# Mutating a minibinder against ribonuclease VapC

The target is ribonuclease VapC from Bacillota.

Target sequence: MIKYMLDTNIIAYAINKSSPEVISNLLKHNPEEICISAITMAELEYGIMHSSKPERNRAALMMFLAEISVVSFDSNAAYDYGVIRQDLQNKGQLIGANDMLIAAQARSLGVTLVTHNVREISRVENLKYEDWCE

Starting binder sequence: MNFSNLSPDEFVELVKELAKNKDDFELTIEEENGKIEIDVNSSEEQLRVIRFFLRIAAAAAYIGNPEASPDFLEDFQKRFKIRKIQ

The two are predicted to dock like this:
């Protein structure tokens, strides 16, 4: 059963920065419990194509992703997105567009969003989150 | 920031740390001819965690070694032979 959704920066901390804290937290969990959003996958694909060595960066990413799931954005996530976006707009506290989509998906699935951007993610009501960089 | 810190030795140390928390997690780690053999008497869940870490370590080491070819990923993983005993 999926329990954790990793954001884009957590993957960068694990692979590009060899963060001991992130890697230690990943190893506390069965990889079958870990996923990323298709939105995160889209961000990673752009990062690959924008990089100086796309084939090299894709090989590293595919190695990491081989054990975890990529989850599609569906109508349940879309409902939560509408609720989240309106709530944040009313508060004058909008966050990044992709971050709202990812947060909505994590909330709709009832999973914990793993992020270092706690300051902004904490603005989203009824969302479980953890910072694995600490 | 140093990807060389995610070395085979660091991988071995984290596998040992995982083993400390389980009474039924028995492992043997030997280095011979540039290979590190990891024999575990453990659950399939724990083997999946170790394999996941090997993939993370390979990816991180590869990125940290700009001169490496794609063969590096396979070669790095071949340095570790993870087997379930029994």
């Amino acid at each position: 059963m999926i329990k954790y959704m990793l954001d884009t920066n957590i993957i960068a901390y694990a692979i590009n920065k060899s963060s001991p804290e992130v890697i230690s937290n990943l190893l506390k969990h069965n990889p079958e419990e870990i996923c990323i959003s298709a939105i995160t996958m889209a961000e990673l694909e752009y990062g690959i194509m924008h990089s100086s060595k796309p084939e090299r960066n894709r090989a590293a990413l595919m190695m990491f992703l081989a054990e975890i799931s990529v989850v599609s954005f569906d109508s349940n996530a879309a409902y939560d997105y509408g609720v989240i976006r309106q709530d944040l707009q009313n508060k004058g506290q909008l966050i990044g567009a992709n971050d709202m989509l990812i947060a909505a998906q994590a909330r709709s699935l009832g999973v914990t969003l793993v992020t270092h951007n706690v300051r902004e993610i904490s603005r989203v009501e009824n969302l479980k989150y953890e910072d694995w960089c600490e | 920031m140093n990807f060389s810190n995610l070395s085979p030795d660091e991988f071995v140390e984290l596998v040992k740390e995982l083993a400390k928390n389980k009474d039924d997690f028995e492992l043997t780690i030997e280095e011979e001819n540039g290979k590190i053999e990891i024999d575990v008497n453990s659950s399939e869940e724990q083997l999946r965690v170790i394999r996941f870490f090997l993939r993370i370590a390979a990816a991180a080491a590869y990125i940290g070694n700009p001169e490496a070819s794609p063969d590096f990923l396979e070669d790095f993983q071949k340095r570790f032979k993870i087997r379930k005993i029994q």

All structures here are modeled, so every effect on binding is a prediction rather than a measurement.

## Trial 1: A59V

Ala59, on the binder's second helix, rests against the target's Ala60 and Met63. With valine in its place, the design is far more likely to bind, by the model. Val59 keeps those contacts and also reaches the target's Ile15, which suggests that the extra methyl groups fill spare hydrophobic space. This variant becomes the working design.

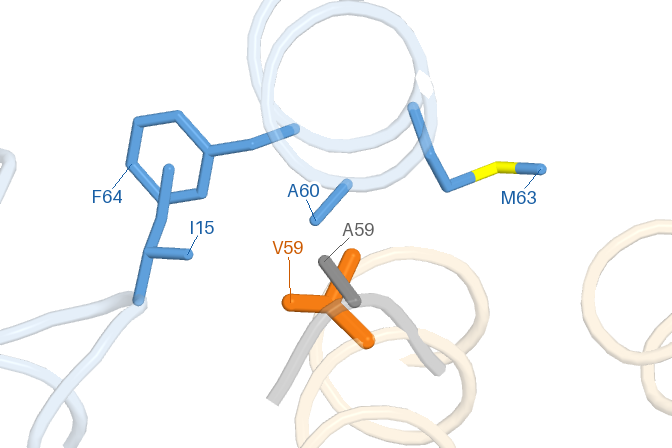
A59V beside target Ile15, Ala60, Met63 and Phe64, with the old side chain gray, the new one orange and target residues blue. In every panel, a dashed line is a polar contact in that particular model; only those that persist from model to model count as bonds in the text.

## Trial 2: Y62S and P66E

The binder's Tyr62 lies against target Arg56 and Ala60 and hydrogen-bonds with Arg56, while Pro66, in the following loop, only grazes target Lys53 and Arg56. The predicted effect is strongly negative, and no reliable complex emerges. Losing the aromatic ring or the proline's stiffness could be responsible. Neither mutation is kept.

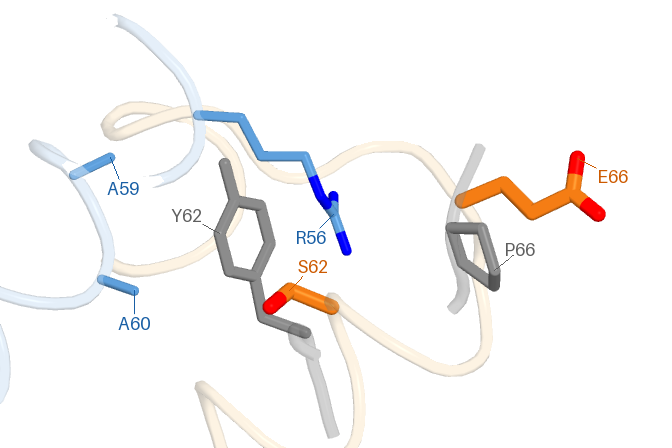
Y62S and P66E laid onto the earlier design's pose, near target Arg56, Ala59 and Ala60.

## Trial 3: L18F, R55Q, I56V and P70S

Binder Leu18 brushes target Leu27, and Arg55 pairs with target Glu67 while leaning on Met63 and Ala66. Binder Ile56 meets the target's Ile23, Leu26 and Phe64, and Pro70 its Ala59.

By the model, this variant is much less likely to bind, and it is dropped. Its placement is uncertain. Removing a salt bridge and shrinking a hydrophobic side chain are both plausible costs, but they cannot be separated from the other changes.

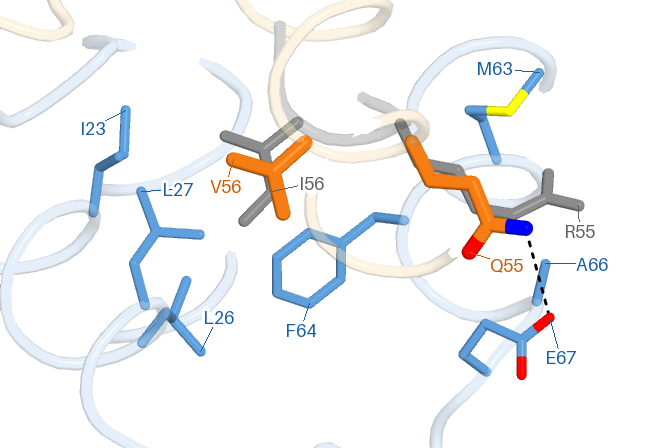
R55Q and I56V among target Ile23, Leu26, Leu27, Met63, Phe64, Ala66 and Glu67.

## Trial 4: V49R and Q77M

Binder Val49 skims target Leu27 and the stretch from His29 to Pro31, and Gln77, on the third helix, contacts target Met63. The predicted effect is neutral, so the working design stands. Arg49 hydrogen-bonds to the backbone of target Leu27 and touches Pro31, Met77 stays on target Met63, and binder Arg48 and Arg51 form salt bridges with target Glu67. Added contacts need not add up to a predicted gain.

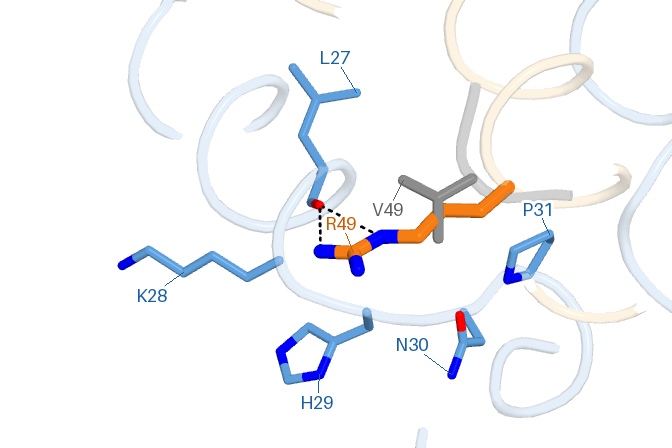
V49R beside the target segment from Leu27 to Pro31.

## Trial 5: V59T

The binder's Val59 sits among target Ile15, Ala60 and Met63. Swapping it for threonine has a large negative predicted effect. Thr59 holds on to Ala60 alone. Threonine has nearly valine's shape but carries a hydroxyl in place of a methyl, so the likely problem is polarity in a greasy site. Valine stays.

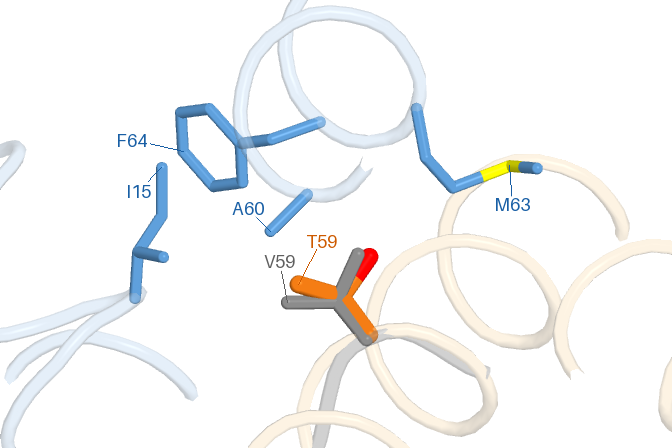
V59T with target Ile15, Ala60, Met63 and Phe64.

## Trial 6: R51E and L73Y

Binder Arg51 has no consistent partner in the working design, while Leu73 nestles against target Ala59 and Met63. Together, the mutations make binding far less likely, by the model, and are discarded. With no dependable pose, the cause is open: Glu51 brings negative charge toward target Glu67, and tyrosine may be too bulky for the leucine's place.

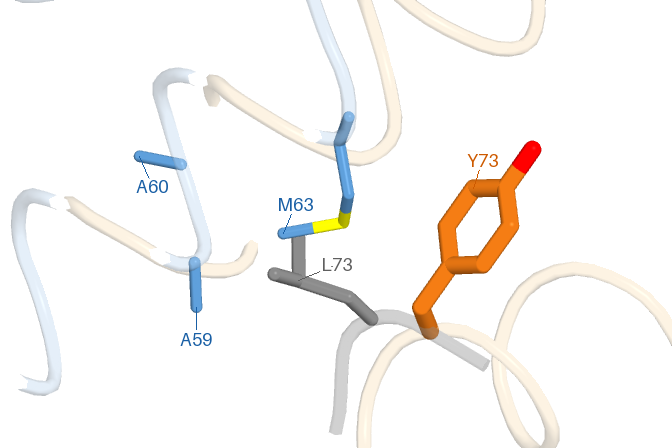
L73Y next to target Ala59, Ala60 and Met63.

## Trial 7: N2D, L18Y, E45R and I56L

In the binder, Asn2 makes no lasting target contact and Leu18 just reaches target Leu27. Glu45 lies against target Asn30, and Ile56 against Ile23, Leu26 and Phe64. The predicted effect is positive, and all four mutations enter the working design.

Arg45 forms a salt bridge with target Glu32, replacing the one from binder Arg48, and its backbone hydrogen-bonds to target Asn30. Leu56 trades target Ile23 for Leu27, which binder Phe3 and Leu14 now also contact. Asp2 and Tyr18 have no steady partners. Better charge matching and tighter packing are reasonable explanations, though no single mutation can take the credit.

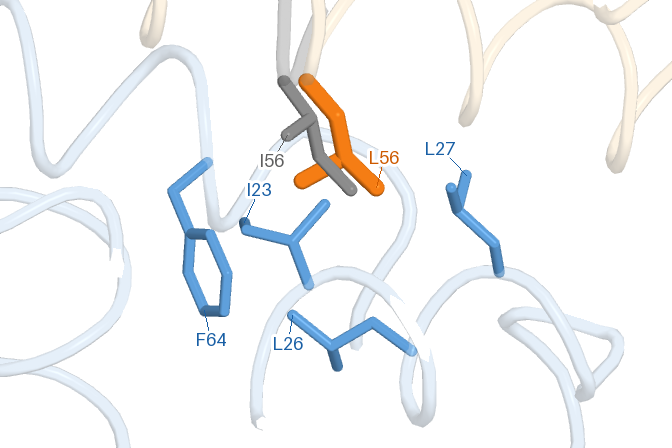
I56L among target Ile23, Leu26, Leu27 and Phe64.

## Trial 8: S4H and R55F

Binder Ser4 makes glancing contact with target Ser18, while Arg55 spans target Met63 and Ala66 and pairs with Glu67. The model finds the variant much less likely to bind and cannot place it with confidence. Phenylalanine offers a hydrophobic surface but no charge for Glu67, a likely cost, although His4 may contribute. The pair is set aside.

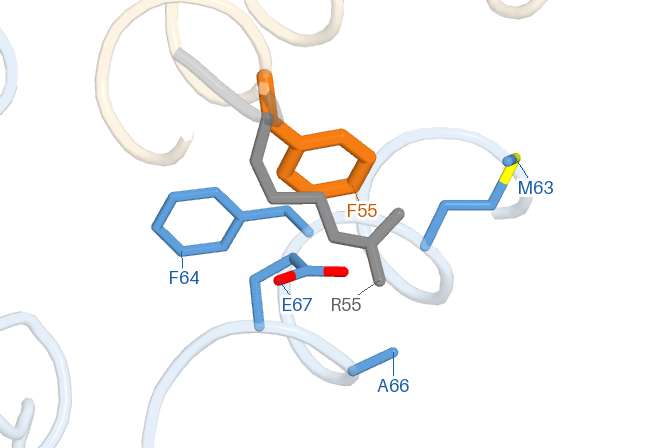
R55F near target Met63, Phe64, Ala66 and Glu67.

## Trial 9: R51E

In the current working design, binder Arg51 forms a salt bridge with target Glu67. Reversing its charge alone has a strongly negative predicted effect. Glu51 sits close to Glu67, and binder Arg48 loses its hold on target Pro31, Glu32 and the Glu67 backbone. Repulsion is the probable cause, and it may have contributed in trial 6 as well. Arg51 is retained.

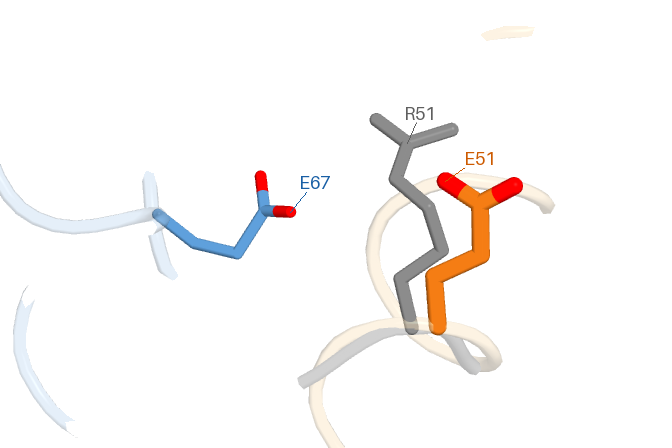
R51E beside target Glu67.

## Trial 10: F3L

Phe3, near the binder's N-terminus, covers target Ile23 and Leu27. With leucine there, the design is about as likely to bind, by the model. Leu3 keeps Leu27 and exchanges Ile23 for Ser24, so this spot apparently does not require an aromatic ring. The working design keeps Phe3.

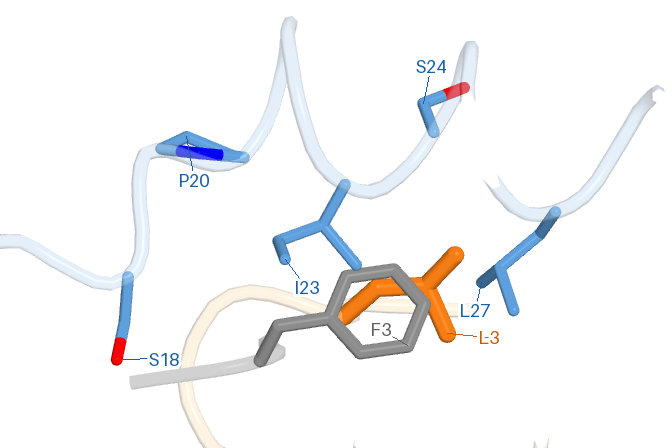
F3L with target Ser18, Pro20, Ile23, Ser24 and Leu27.

## Trial 11: A68W

Ala68, in the loop before the binder's third helix, hydrogen-bonds through its backbone to target Arg56. For tryptophan, the predicted effect is large and negative, and no trustworthy pose remains. Because the original contact uses the main chain, the bulky ring probably crowds the loop or shifts it away from Arg56. Alanine stays.

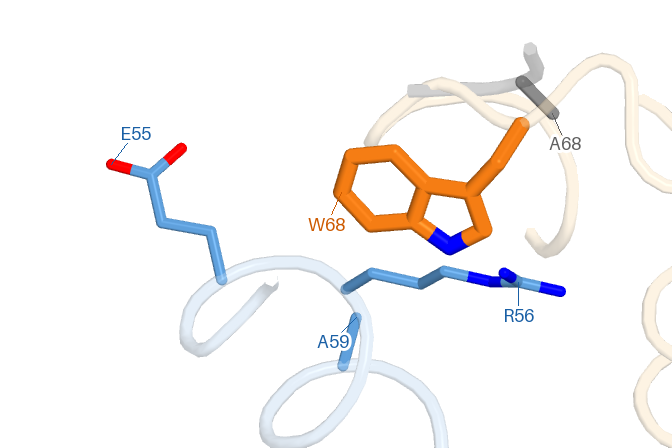
A68W near target Glu55, Arg56 and Ala59.

## Trial 12: E10Q and I63Q

Binder Glu10 has no regular contact with the target, and Ile63, at the end of the second helix, touches target Ile15 and Ser18. This variant is more likely to bind, by the model, and becomes the working design.

Gln63 still meets Ile15 and adds hydrogen bonds to target Asn16 and Arg56. Nearby, binder Val59 gains target Phe64, and the Pro66 backbone bonds to target Arg56. An amide seems well suited to this polar rim. Gln10 stays out of contact, but an effect from removing its charge cannot be excluded.

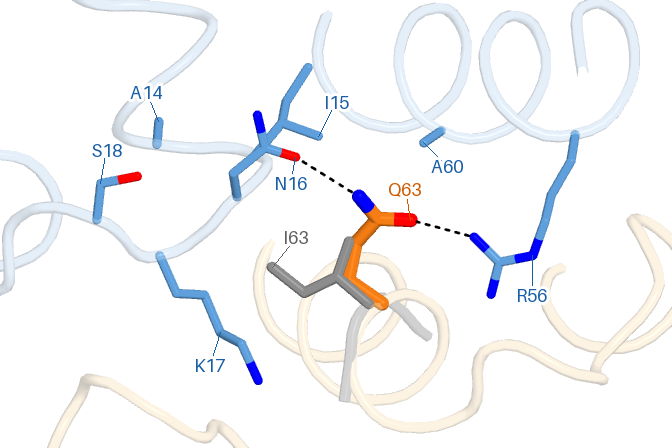
I63Q with target Ala14 through Ser18, Arg56 and Ala60.

## Trial 13: S4D and Y62E

Binder Ser4 now grazes target Lys17, while Tyr62 hydrogen-bonds with target Arg56 and lies against it and Ala60. The predicted effect is sharply negative, and the pair is rejected.

Asp4 only brushes target Pro20. Glu62 forms a salt bridge with Arg56 but gives up the tyrosine's packing and hydrogen bonds, and binder Arg48 loses its salt bridge to target Glu67. As with Ser62 earlier, the missing ring may be what matters, though neither substitution is tested alone.

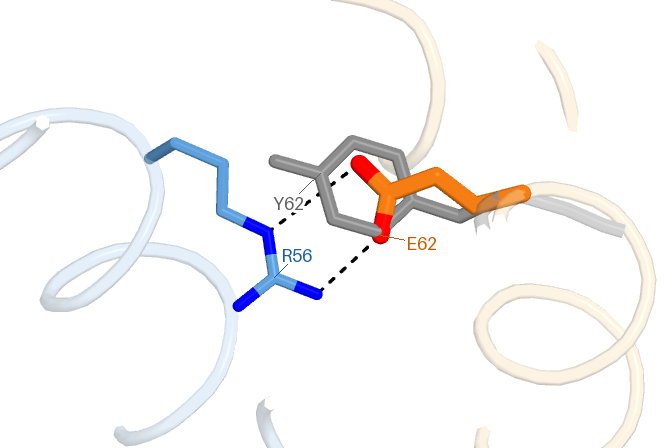
Y62E beside target Arg56, with the old binder laid onto the new pose.

## Trial 14: F3L, R45L, R55V and L73D

Binder Phe3 contacts target Ile23 and Leu27. Arg45 and Arg55 pair with target Glu32 and Glu67, respectively, and Leu73 rests on target Ala59 and Met63. Binding becomes far less likely, by the model, so none of these mutations carries forward.

Leu45 and Val55 cannot form salt bridges, although binder Arg48 picks up Glu32 and Val55 finds target Phe64. Asp73 loses target Ala59 and puts a charge beside Met63. Since F3L is neutral alone, the other three are the likelier causes.

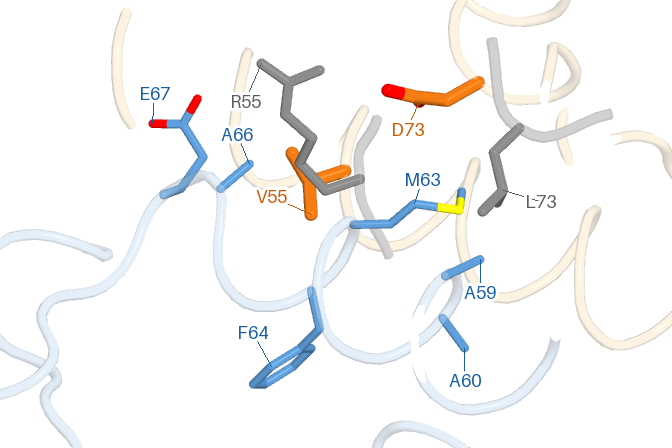
R55V and L73D with target Ala59, Ala60, Met63, Phe64, Ala66 and Glu67.

## Trial 15: V49R

Binder Val49 now sits against target Asn30. Introduced on its own, arginine has a negative predicted effect, and valine is kept. Arg49 hydrogen-bonds to the backbone of target Leu27 and Lys28 and lies along His29 to Pro31, while binder Val59 loses target Phe64 and Arg51 its packing against target Glu67. The contacts do not clearly explain the result. The neutral outcome in trial 4 came with Q77M and an earlier working design, so context may matter.

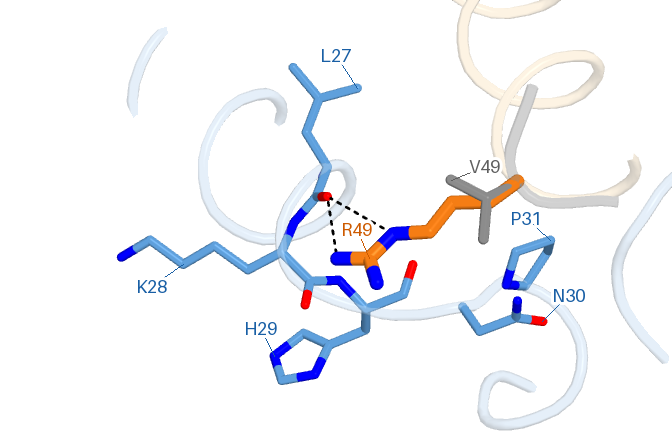
V49R along target Leu27, Lys28, His29, Asn30 and Pro31.

## Trial 16: R45Y, F52K, Q63R and A68E

Binder Arg45 engages target Asn30 and Glu32, and Phe52 fits among target Leu26, Pro31, Glu67 and Ile68. Binder Gln63 hydrogen-bonds to target Asn16 and Arg56, and the Ala68 backbone also bonds to Arg56.

The model rates this combination much less likely to bind and gives it no convincing position. Lys52 would bring charge into a mostly hydrophobic pocket, and Arg63 would face the target's positive Arg56, but the blame cannot be apportioned. The working design is unchanged.

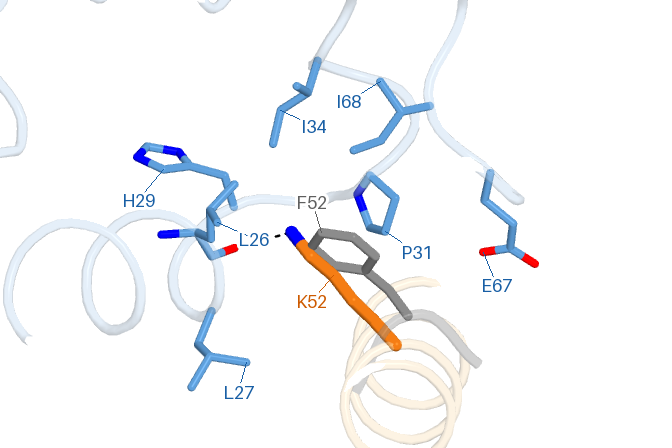
F52K among target Leu26, Leu27, His29, Pro31, Ile34, Glu67 and Ile68.

## Trial 17: R51F, F52Y, Q63M and Q77P

Binder Arg51 pairs with target Glu67, beside Phe52 in its pocket. Binder Gln63 bonds to target Asn16 and Arg56, and Gln77 touches target Met63. The predicted effect is heavily negative, and the set is dropped.

Phe51 scarcely reaches Glu67. Tyr52 gains a hydrogen bond to the backbone of target Leu26 but loses Ile68. Met63 of the binder contacts target Ile15 and Ala60 without the glutamine's hydrogen bonds, and Pro77 leaves the interface and may distort its helix. These losses probably accumulate.

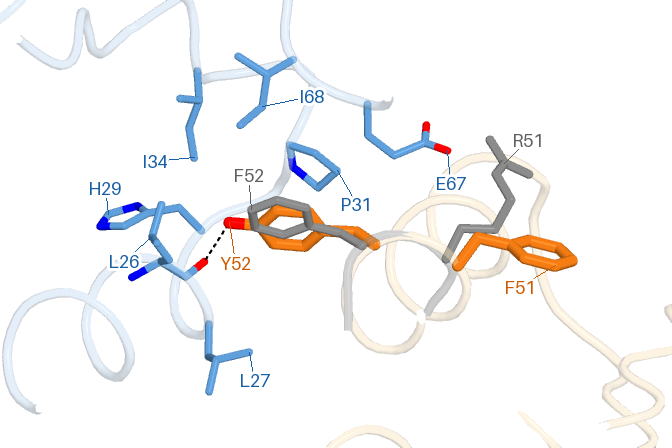
F52Y and R51F with target Leu26, Leu27, His29, Pro31, Ile34, Glu67 and Ile68.

## Trial 18: R45M, R48A, V49I and R55K

Binder Arg45 pairs with target Glu32, and Val49 touches target Asn30. Binder Arg48 and Arg55 both form salt bridges with target Glu67, with Arg48 also lying across Pro31 and Glu32. By the model, the variant is far less likely to bind, and it is not adopted. Its pose is unresolved. Removing two positive charges from an acidic patch is a plausible cause, leaving it unknown whether Lys55 or Ile49 would be tolerated alone.

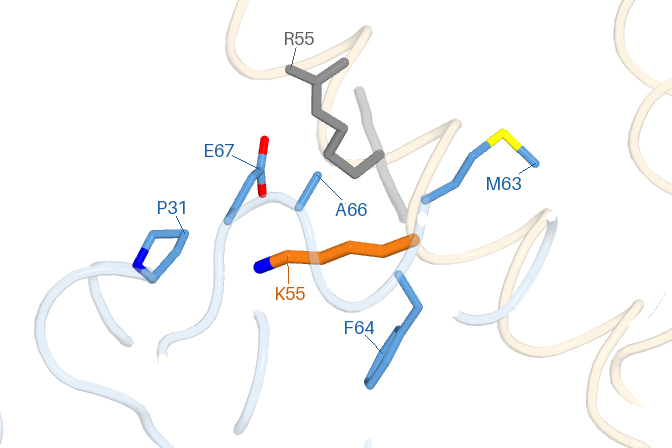
R55K near target Pro31, Met63, Phe64, Ala66 and Glu67.

## The final design

The best design overall comes from trial 12 and carries N2D, E10Q, L18Y, E45R, I56L, A59V and I63Q. By the model, it is far more likely to bind than the starting binder, and its interface is predicted with confidence.

Final binder sequence: MDFSNLSPDQFVELVKEYAKNKDDFELTIEEENGKIEIDVNSSERQLRVIRFFLRLAAVAAYQGNPEASPDFLEDFQKRFKIRKIQ

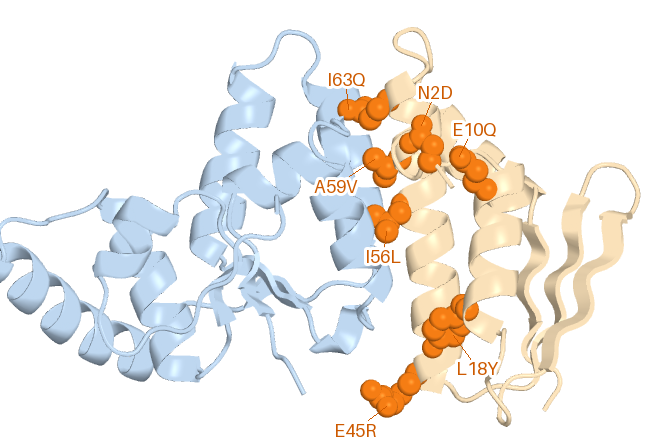
The whole final complex, with the target pale blue, the binder pale orange and side chains that differ from the start as orange spheres.

## What this target wants from a binder

The predictions favor a hydrophobic stripe on the binder's second helix, where Phe52, Phe53, Leu56 and Val59 cover target Ile15, Leu26, Leu27, Met63, Phe64 and Ile68. The evidence is cleanest at binder position 59, where valine beats both the smaller alanine and the polar threonine. Binder Leu73 extends this surface, and position 3 accepts phenylalanine or leucine.

Facing target Glu32 and Glu67, the predictions favor arginines at binder positions 45, 48, 51 and 55, though only position 51 is tested alone. Around target Arg56, they favor the binder's Tyr62, a hydrogen-bonding Gln63 and a small Ala68 in a loop whose backbone meets the arginine.

The changes to avoid, by the model, are negative charge near target Glu67, polar groups in the hydrophobic stripe, a bulky ring at binder position 68 and arginine at binder position 49, which brings no predicted gain despite its extra contacts.